The target is E2 family protein E.

Target sequence: MNARIEAELGLLRLHYDEAEYVHTGGLHWFRVGPLRTPENWSPDAIPAVFSVTEGHPGAVPYGFYVPADLTFNGKPPSEHPAPHQPPFAGKWRFLSWQAVGWRPTADISTGSNLWGWVRSFVQRLREGQ

Starting minibinder: GIEELKEEARRLVREAREEVARKMQEALGEGAEMKKRIYREAVRKVERLLRRVEEIARRARELGGPGVEDVEKLLRRIRDVYKYAKLLA

Modelled complex:
Amino acid sequence: MNARIEAELGLLRLHYDEAEYVHTGGLHWFRVGPLRTPENWSPDAIPAVFSVTEGHPGAVPYGFYVPADLTFNGKPPSEHPAPHQPPFAGKWRFLSWQAVGWRPTADISTGSNLWGWVRSFVQRLREGQ
Amino acid sequence: GIEELKEEARRLVREAREEVARKMQEALGEGAEMKKRIYREAVRKVERLLRRVEEIARRARELGGPGVEDVEKLLRRIRDVYKYAKLLA
């Protein structure tokens, strides 16, 4: 685990009760939660999974995974083909999402970081059916 | 009982997380020397909270039974907060 990834994991653990990390297949994998879901989503609290490449923080994060049983008004959300199999137990559904304005800095607290990325997942759920 | 110990540990872990988060906000825009001072203050407070959770964990182990593992999880969480505070300082 490199110094940037270590700092990202520490920041996530500051804000989430669960923050797990696995480095496999050339990817840095994170499982974080619980995240509270917006109105009409069920369950009302979920884990989320995402990965970043070895180019992090320079490479822009893309997409995240939610539990396959997550529903909006009783129906599963539209999904995109998953690029990878998450290394965490459970069944996962991949959601397309793009980091907007990704401007990382050497100081993790002054630029874009993975806490900000995870916080944006709720906005994806609010927008997407 | 063990449930009281668990609730107290949960409160202390929350307090530690909140302290580090507050210090990160205070440190925004400050020079390197001021950031170090701010984070050293966080390290001192989190260390005190960590010692209290360690004592709670010892008491929980003496009681035994269900709930001890929950207290152990809380101890690991505040240890992670402490490590992060030291990394920031």

All structures and outcomes here are computed rather than measured, so experiments might disagree.

## Mutant 1

Problem: Is R77Q/D80Y an upgrade over the starting design?

Solution: Yes, it is a predicted upgrade and becomes the running best. On binder helix 3, Gln77 still rests against target Asp17 but loses arginine's hydrogen bond to its backbone. Tyr80, like the aspartate before it, meets target Arg13. A ring may offer that arginine a broader surface, though neither mutation is tested alone.

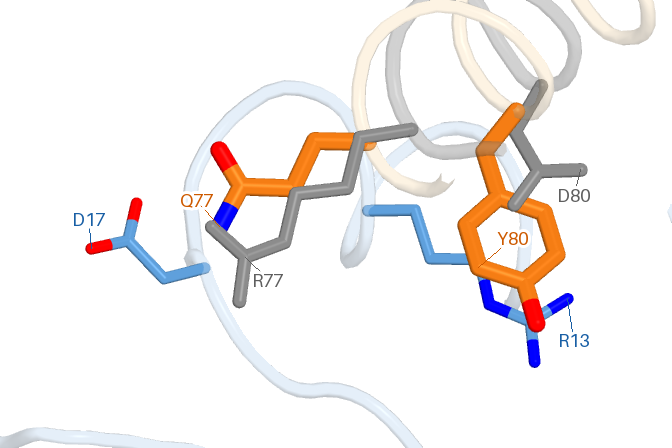
R77Q/D80Y beside target Arg13 and Asp17, with old side chains gray, new ones orange and target residues blue. These views use one predicted model apiece and draw its polar contacts as dashes; the discussion ignores those that don't recur across predictions.

## Mutant 2

Problem: Is V20I/Y80F a stronger or weaker binder than the running best?

Solution: Much weaker, by prediction, with no reliable placement on the target. Isoleucine enlarges Val20, which lies against target Leu14 from binder helix 1, while phenylalanine removes Tyr80's hydroxyl near target Arg13. Either crowding or the missing polar group could be responsible.

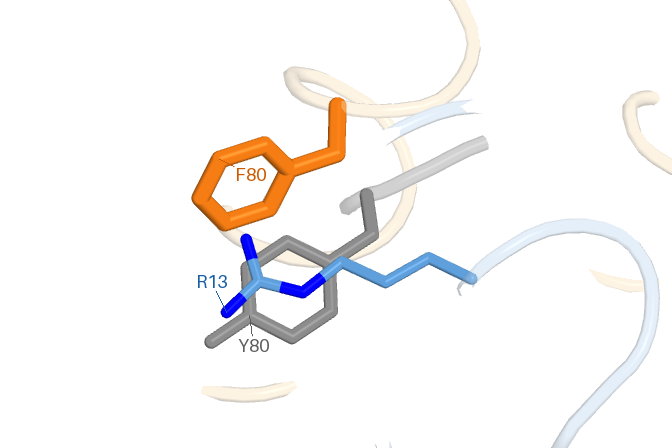
Y80F beside target Arg13.

## Mutant 3

Problem: How does R17K/Y80L affect the bound state?

Solution: The modelled complex is greatly destabilised. Yet Lys17 on binder helix 1 keeps arginine's contact with target Leu14 and salt bridge to target Asp17, and Leu80 still meets target Arg13. The contacts do not explain this loss.

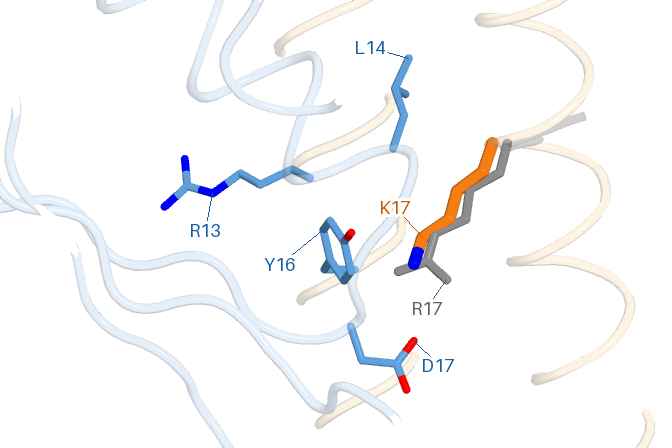
R17K among target Arg13, Leu14, Tyr16 and Asp17.

## Mutant 4

Problem: Which tag fits K35E/Y80L: better, worse or tie?

Solution: Worse, by a wide predicted margin, and no dependable complex emerges. Lys35 on binder helix 2 pairs with target Asp107, which glutamate would probably repel. Losing the aromatic ring beside target Arg13 may also contribute.

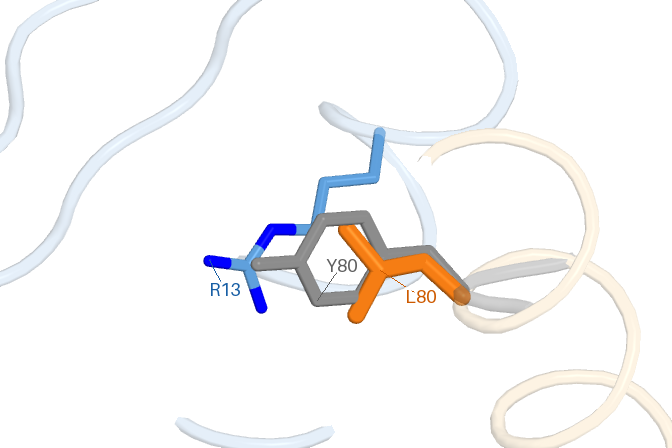
Y80L near target Arg13, overlaid on the earlier pose.

## Mutant 5

Problem: Is binding preserved, improved or reduced following R17E/K35L?

Solution: Predicted binding is sharply reduced, and the binder's position becomes uncertain. The mutations remove the positive partners of target Asp17 and Asp107. Giving up both salt bridges, while putting an acid near the first aspartate, is a plausible cause.

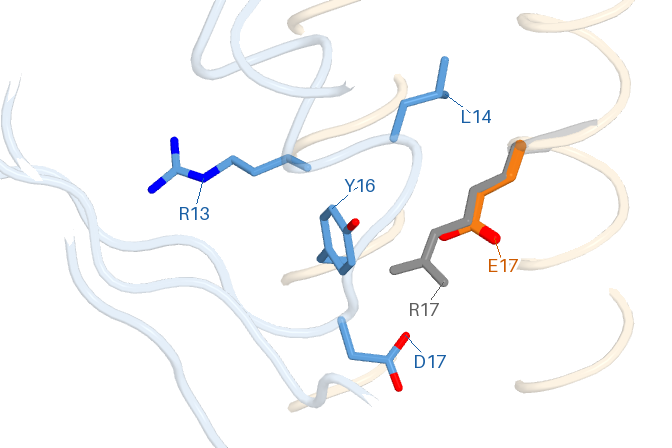
R17E near target Leu14 and Asp17, overlaid on the earlier pose.

## Mutant 6

Problem: Should we expect Y80H/L87P to bind worse than the running best?

Solution: Yes, it is expected to bind far worse, with no settled arrangement. Histidine offers target Arg13 a smaller ring. Proline replaces the leucine touching target Glu6 and, lacking a backbone amide hydrogen, may fray the end of binder helix 3.

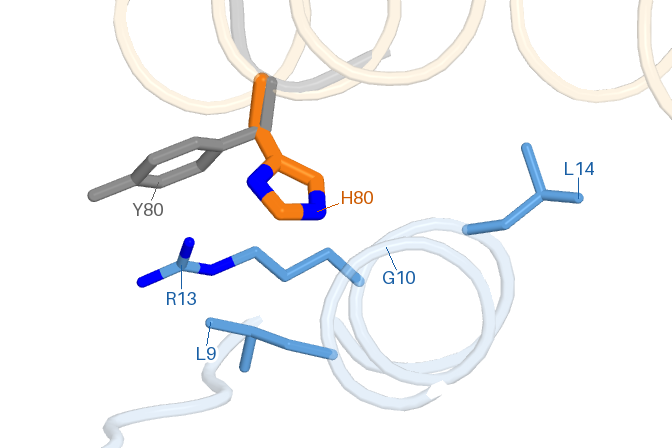
Y80H near target Gly10, Arg13 and Leu14, overlaid on the earlier pose.

## Mutant 7

Problem: Is A21W/Y84V an upgrade over the running best?

Solution: No, it is a steep predicted downgrade that docks unreliably. Tyr84 on binder helix 3 covers target Ala7, Gly10 and Leu11 and hydrogen-bonds to Ala7's backbone. Valine probably cannot span that patch. Meanwhile, tryptophan may crowd target Leu14, which binder Ala21 only grazes.

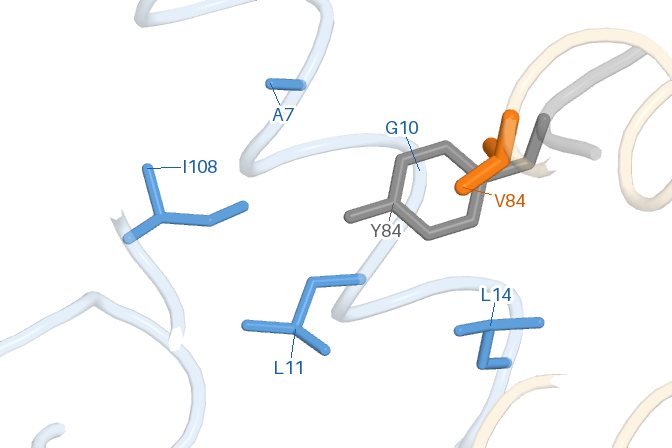
Y84V beside target Ala7, Gly10, Leu11 and Leu14.

## Mutant 8

Problem: Does V20A/L74I make a stronger or weaker binder?

Solution: A far weaker one, the prediction says, with no clear binding mode. Alanine shortens the side chain against target Leu14, perhaps leaving a gap. Binder Leu74 has no consistent target contact, so any effect of isoleucine there may come through helix 3's own packing.

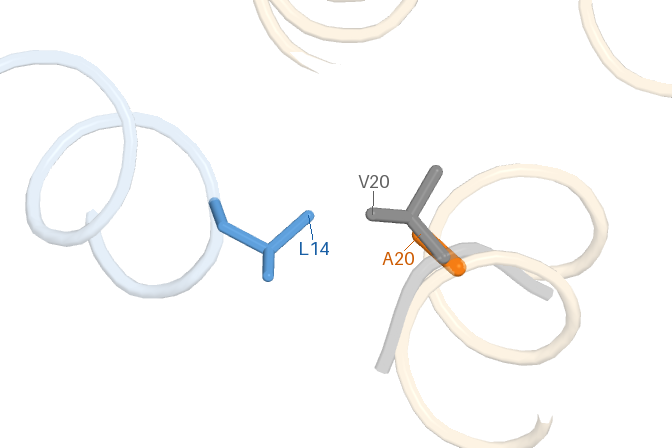
V20A near target Leu14, overlaid on the earlier pose.

## Mutant 9

Problem: What does R17H/Y80T do to the bound state?

Solution: It strongly destabilises the computed complex, leaving its geometry in doubt. Histidine, shorter than arginine and mostly neutral, is probably a poor partner for target Asp17. Threonine offers target Arg13 much less surface than tyrosine does.

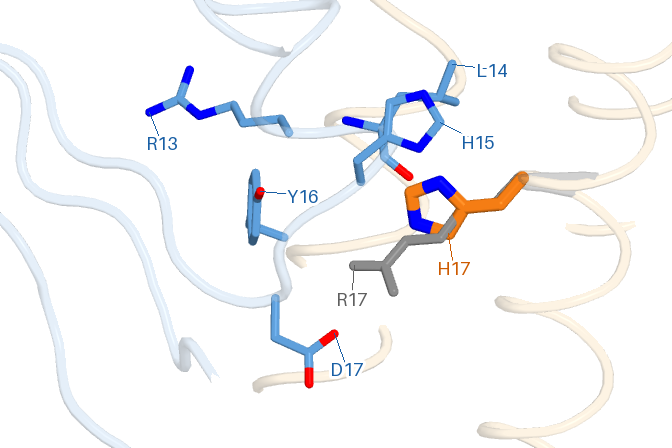
R17H near target Leu14 and Asp17, overlaid on the earlier pose.

## Mutant 10

Problem: Is L28Y/L87F better, worse or tied with the running best?

Solution: Worse, as modelled. In the binder loop after helix 1, Tyr28 trades leucine's contact with target Ser109 for Thr110. Binder Phe87 keeps target Glu6 and adds Ala7. These contacts give no clear reason for the decline.

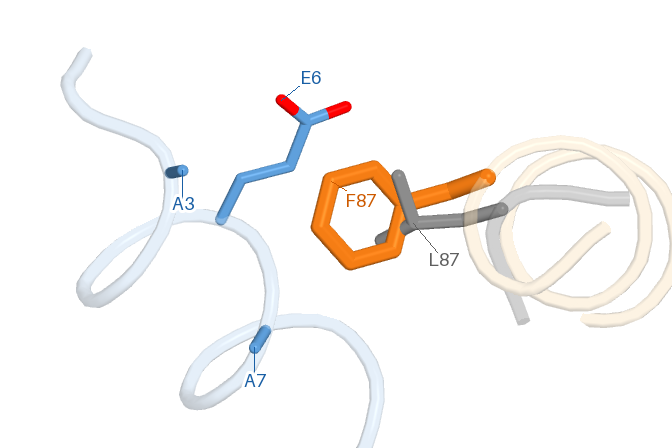
L87F beside target Ala3, Glu6 and Ala7.

## Mutant 11

Problem: Does L28R/V81S preserve, improve or reduce binding?

Solution: Predicted binding improves, and both mutations join R77Q/D80Y in the running best. Arg28 reaches target Thr110 as well as Ser109, and its long, polar side chain may suit that loop better than leucine. Ser81 on binder helix 3 only brushes target Leu14, as valine does, while binder Gln77 gains a hydrogen bond to target Asp17's backbone. Either mutation could supply the benefit.

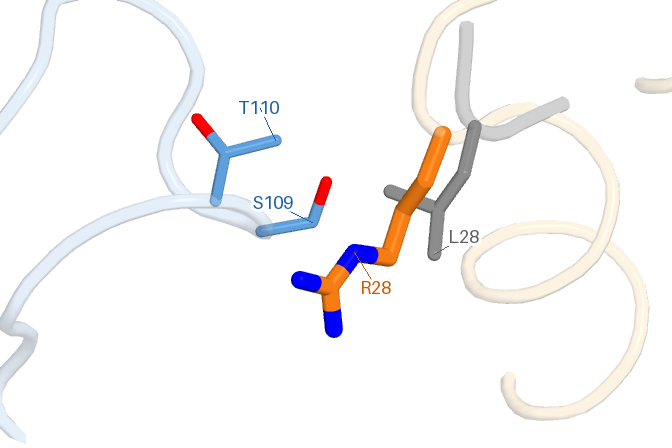
L28R beside target Ser109 and Thr110.

## Mutant 12

Problem: Should R17M/Y84V bind worse than the running best?

Solution: Yes, far worse in the prediction, without a trustworthy placement. Methionine cannot reproduce binder Arg17's salt bridge to target Asp17 or its hydrogen bond to target Tyr16's backbone. Valine removes the ring now covering target Ala7, Gly10, Leu11 and Leu14. Both losses may matter.

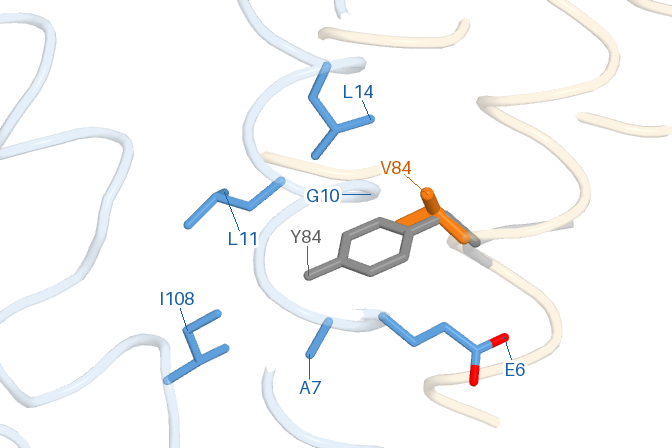
Y84V near target Ala7, Gly10, Leu11 and Leu14, overlaid on the earlier pose.

## Mutant 13

Problem: Is R17M/K73L an upgrade for binding?

Solution: No, it is a large computed downgrade with an uncertain interface. In the running best, Lys73 on helix 3 pairs with target Glu18, and binder Arg17 with target Asp17. Two hydrophobic replacements probably leave these neighbouring acids without partners.

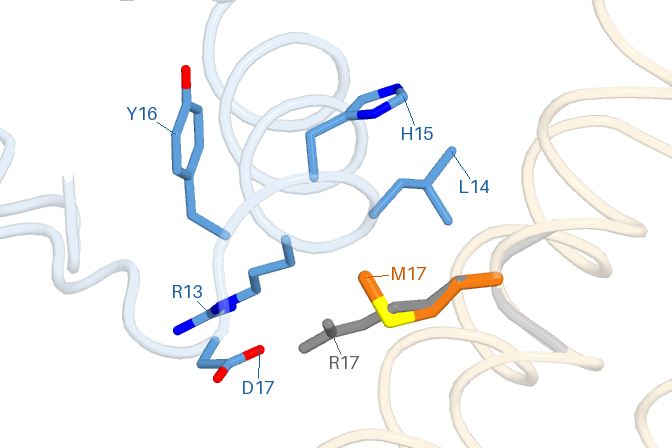
R17M near target Leu14, Tyr16 and Asp17, overlaid on the earlier pose.

## Mutant 14

Problem: Is R17V/S81F stronger or weaker than the running best?

Solution: It is predicted to be much weaker and finds no convincing fit. Valine has neither the reach nor the charge to pair with target Asp17. Phenylalanine may be too bulky where binder Ser81 skims target Leu14.

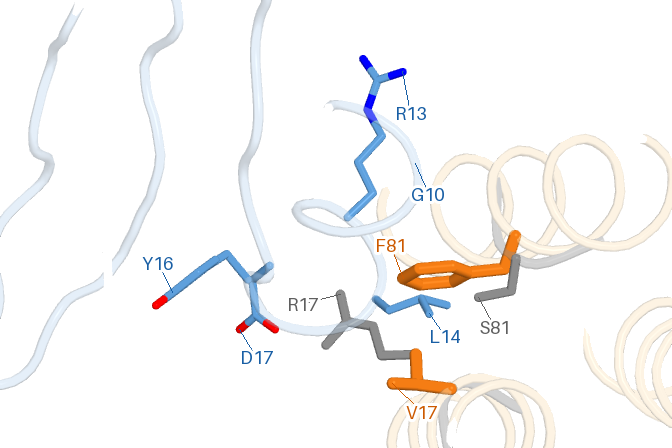
R17V/S81F near target Gly10, Leu14 and Asp17, overlaid on the earlier pose.

## Mutant 15

Problem: How would you characterise the impact of R52E/Y84F on the bound state?

Solution: The modelled complex is stabilised, and this mutant becomes the running best. Phe84 still covers target Ala7, Gly10, Leu11 and Leu14 without tyrosine's hydrogen bond, suggesting that the ring is what this nonpolar patch needs. Position 52 on binder helix 2 has no lasting target contact before or after. Binder Met24 picks up target Ser109 and binder Leu87 picks up target Ala7, while Gln77 loses its hydrogen bond. Neither mutation can be credited alone.

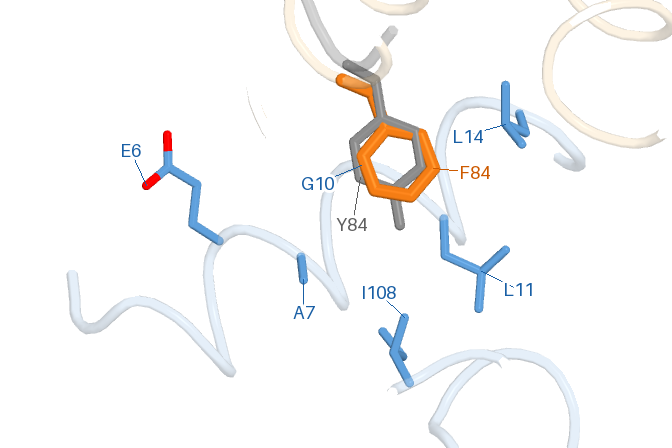
Y84F beside target Ala7, Gly10, Leu11 and Leu14.

## Mutant 16

Problem: How would you tag R17V/L87N: better, worse or tie?

Solution: Far worse, by prediction, with no well-defined complex. Valine again removes the charge facing target Asp17, and asparagine puts a polar amide where leucine lies against target Glu6 and Ala7. Either could be costly.

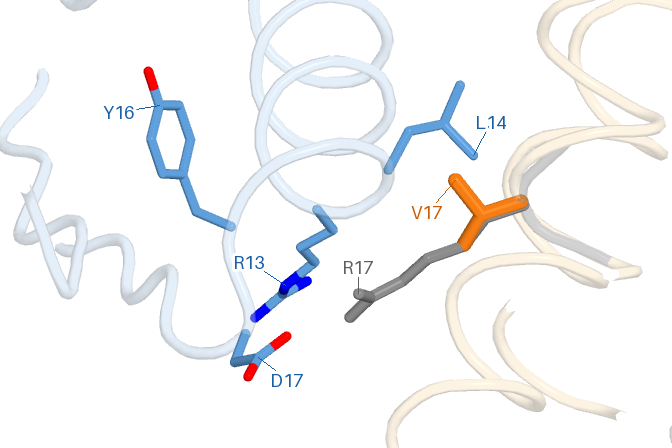
R17V near target Leu14 and Asp17, overlaid on the earlier pose.

## What the target wants

The overall best is mutant 15, carrying L28R/R52E/R77Q/D80Y/V81S/Y84F. It is predicted to bind far better than the start, with a confidently modelled interface.

Final sequence: GIEELKEEARRLVREAREEVARKMQEARGEGAEMKKRIYREAVRKVERLLREVEEIARRARELGGPGVEDVEKLLRQIRYSYKFAKLLA

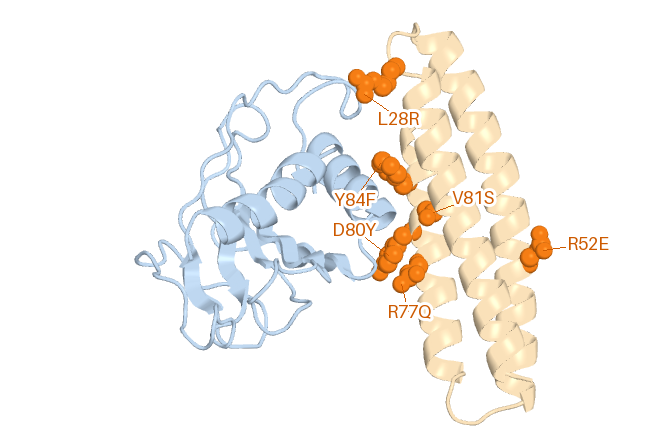
The final complex, with the target pale blue, the binder pale orange and side chains changed from the start as orange spheres.

The predictions favor a nonpolar face against the target helix. Binder Phe84 lies over the small Ala7 and Gly10 and nearby leucines, with Val20 on target Leu14, Met24 on target Leu11, and Leu87 on target Glu6 and Ala7. Around that face, they favor positive charges opposite the target's acids: binder Arg17 for Asp17 and binder Lys35 for Asp107. Aromatic Tyr80 against target Arg13 and long, polar Arg28 against target Thr110 complete the interface.

They disfavor designs that replace binder Arg17 or Tyr80, even conservatively, remove Lys35's positive charge, resize Val20, shrink position 84 to valine, or swap Leu87 for proline, asparagine or phenylalanine. Because every mutation arrives with a partner, each of these preferences remains an inference.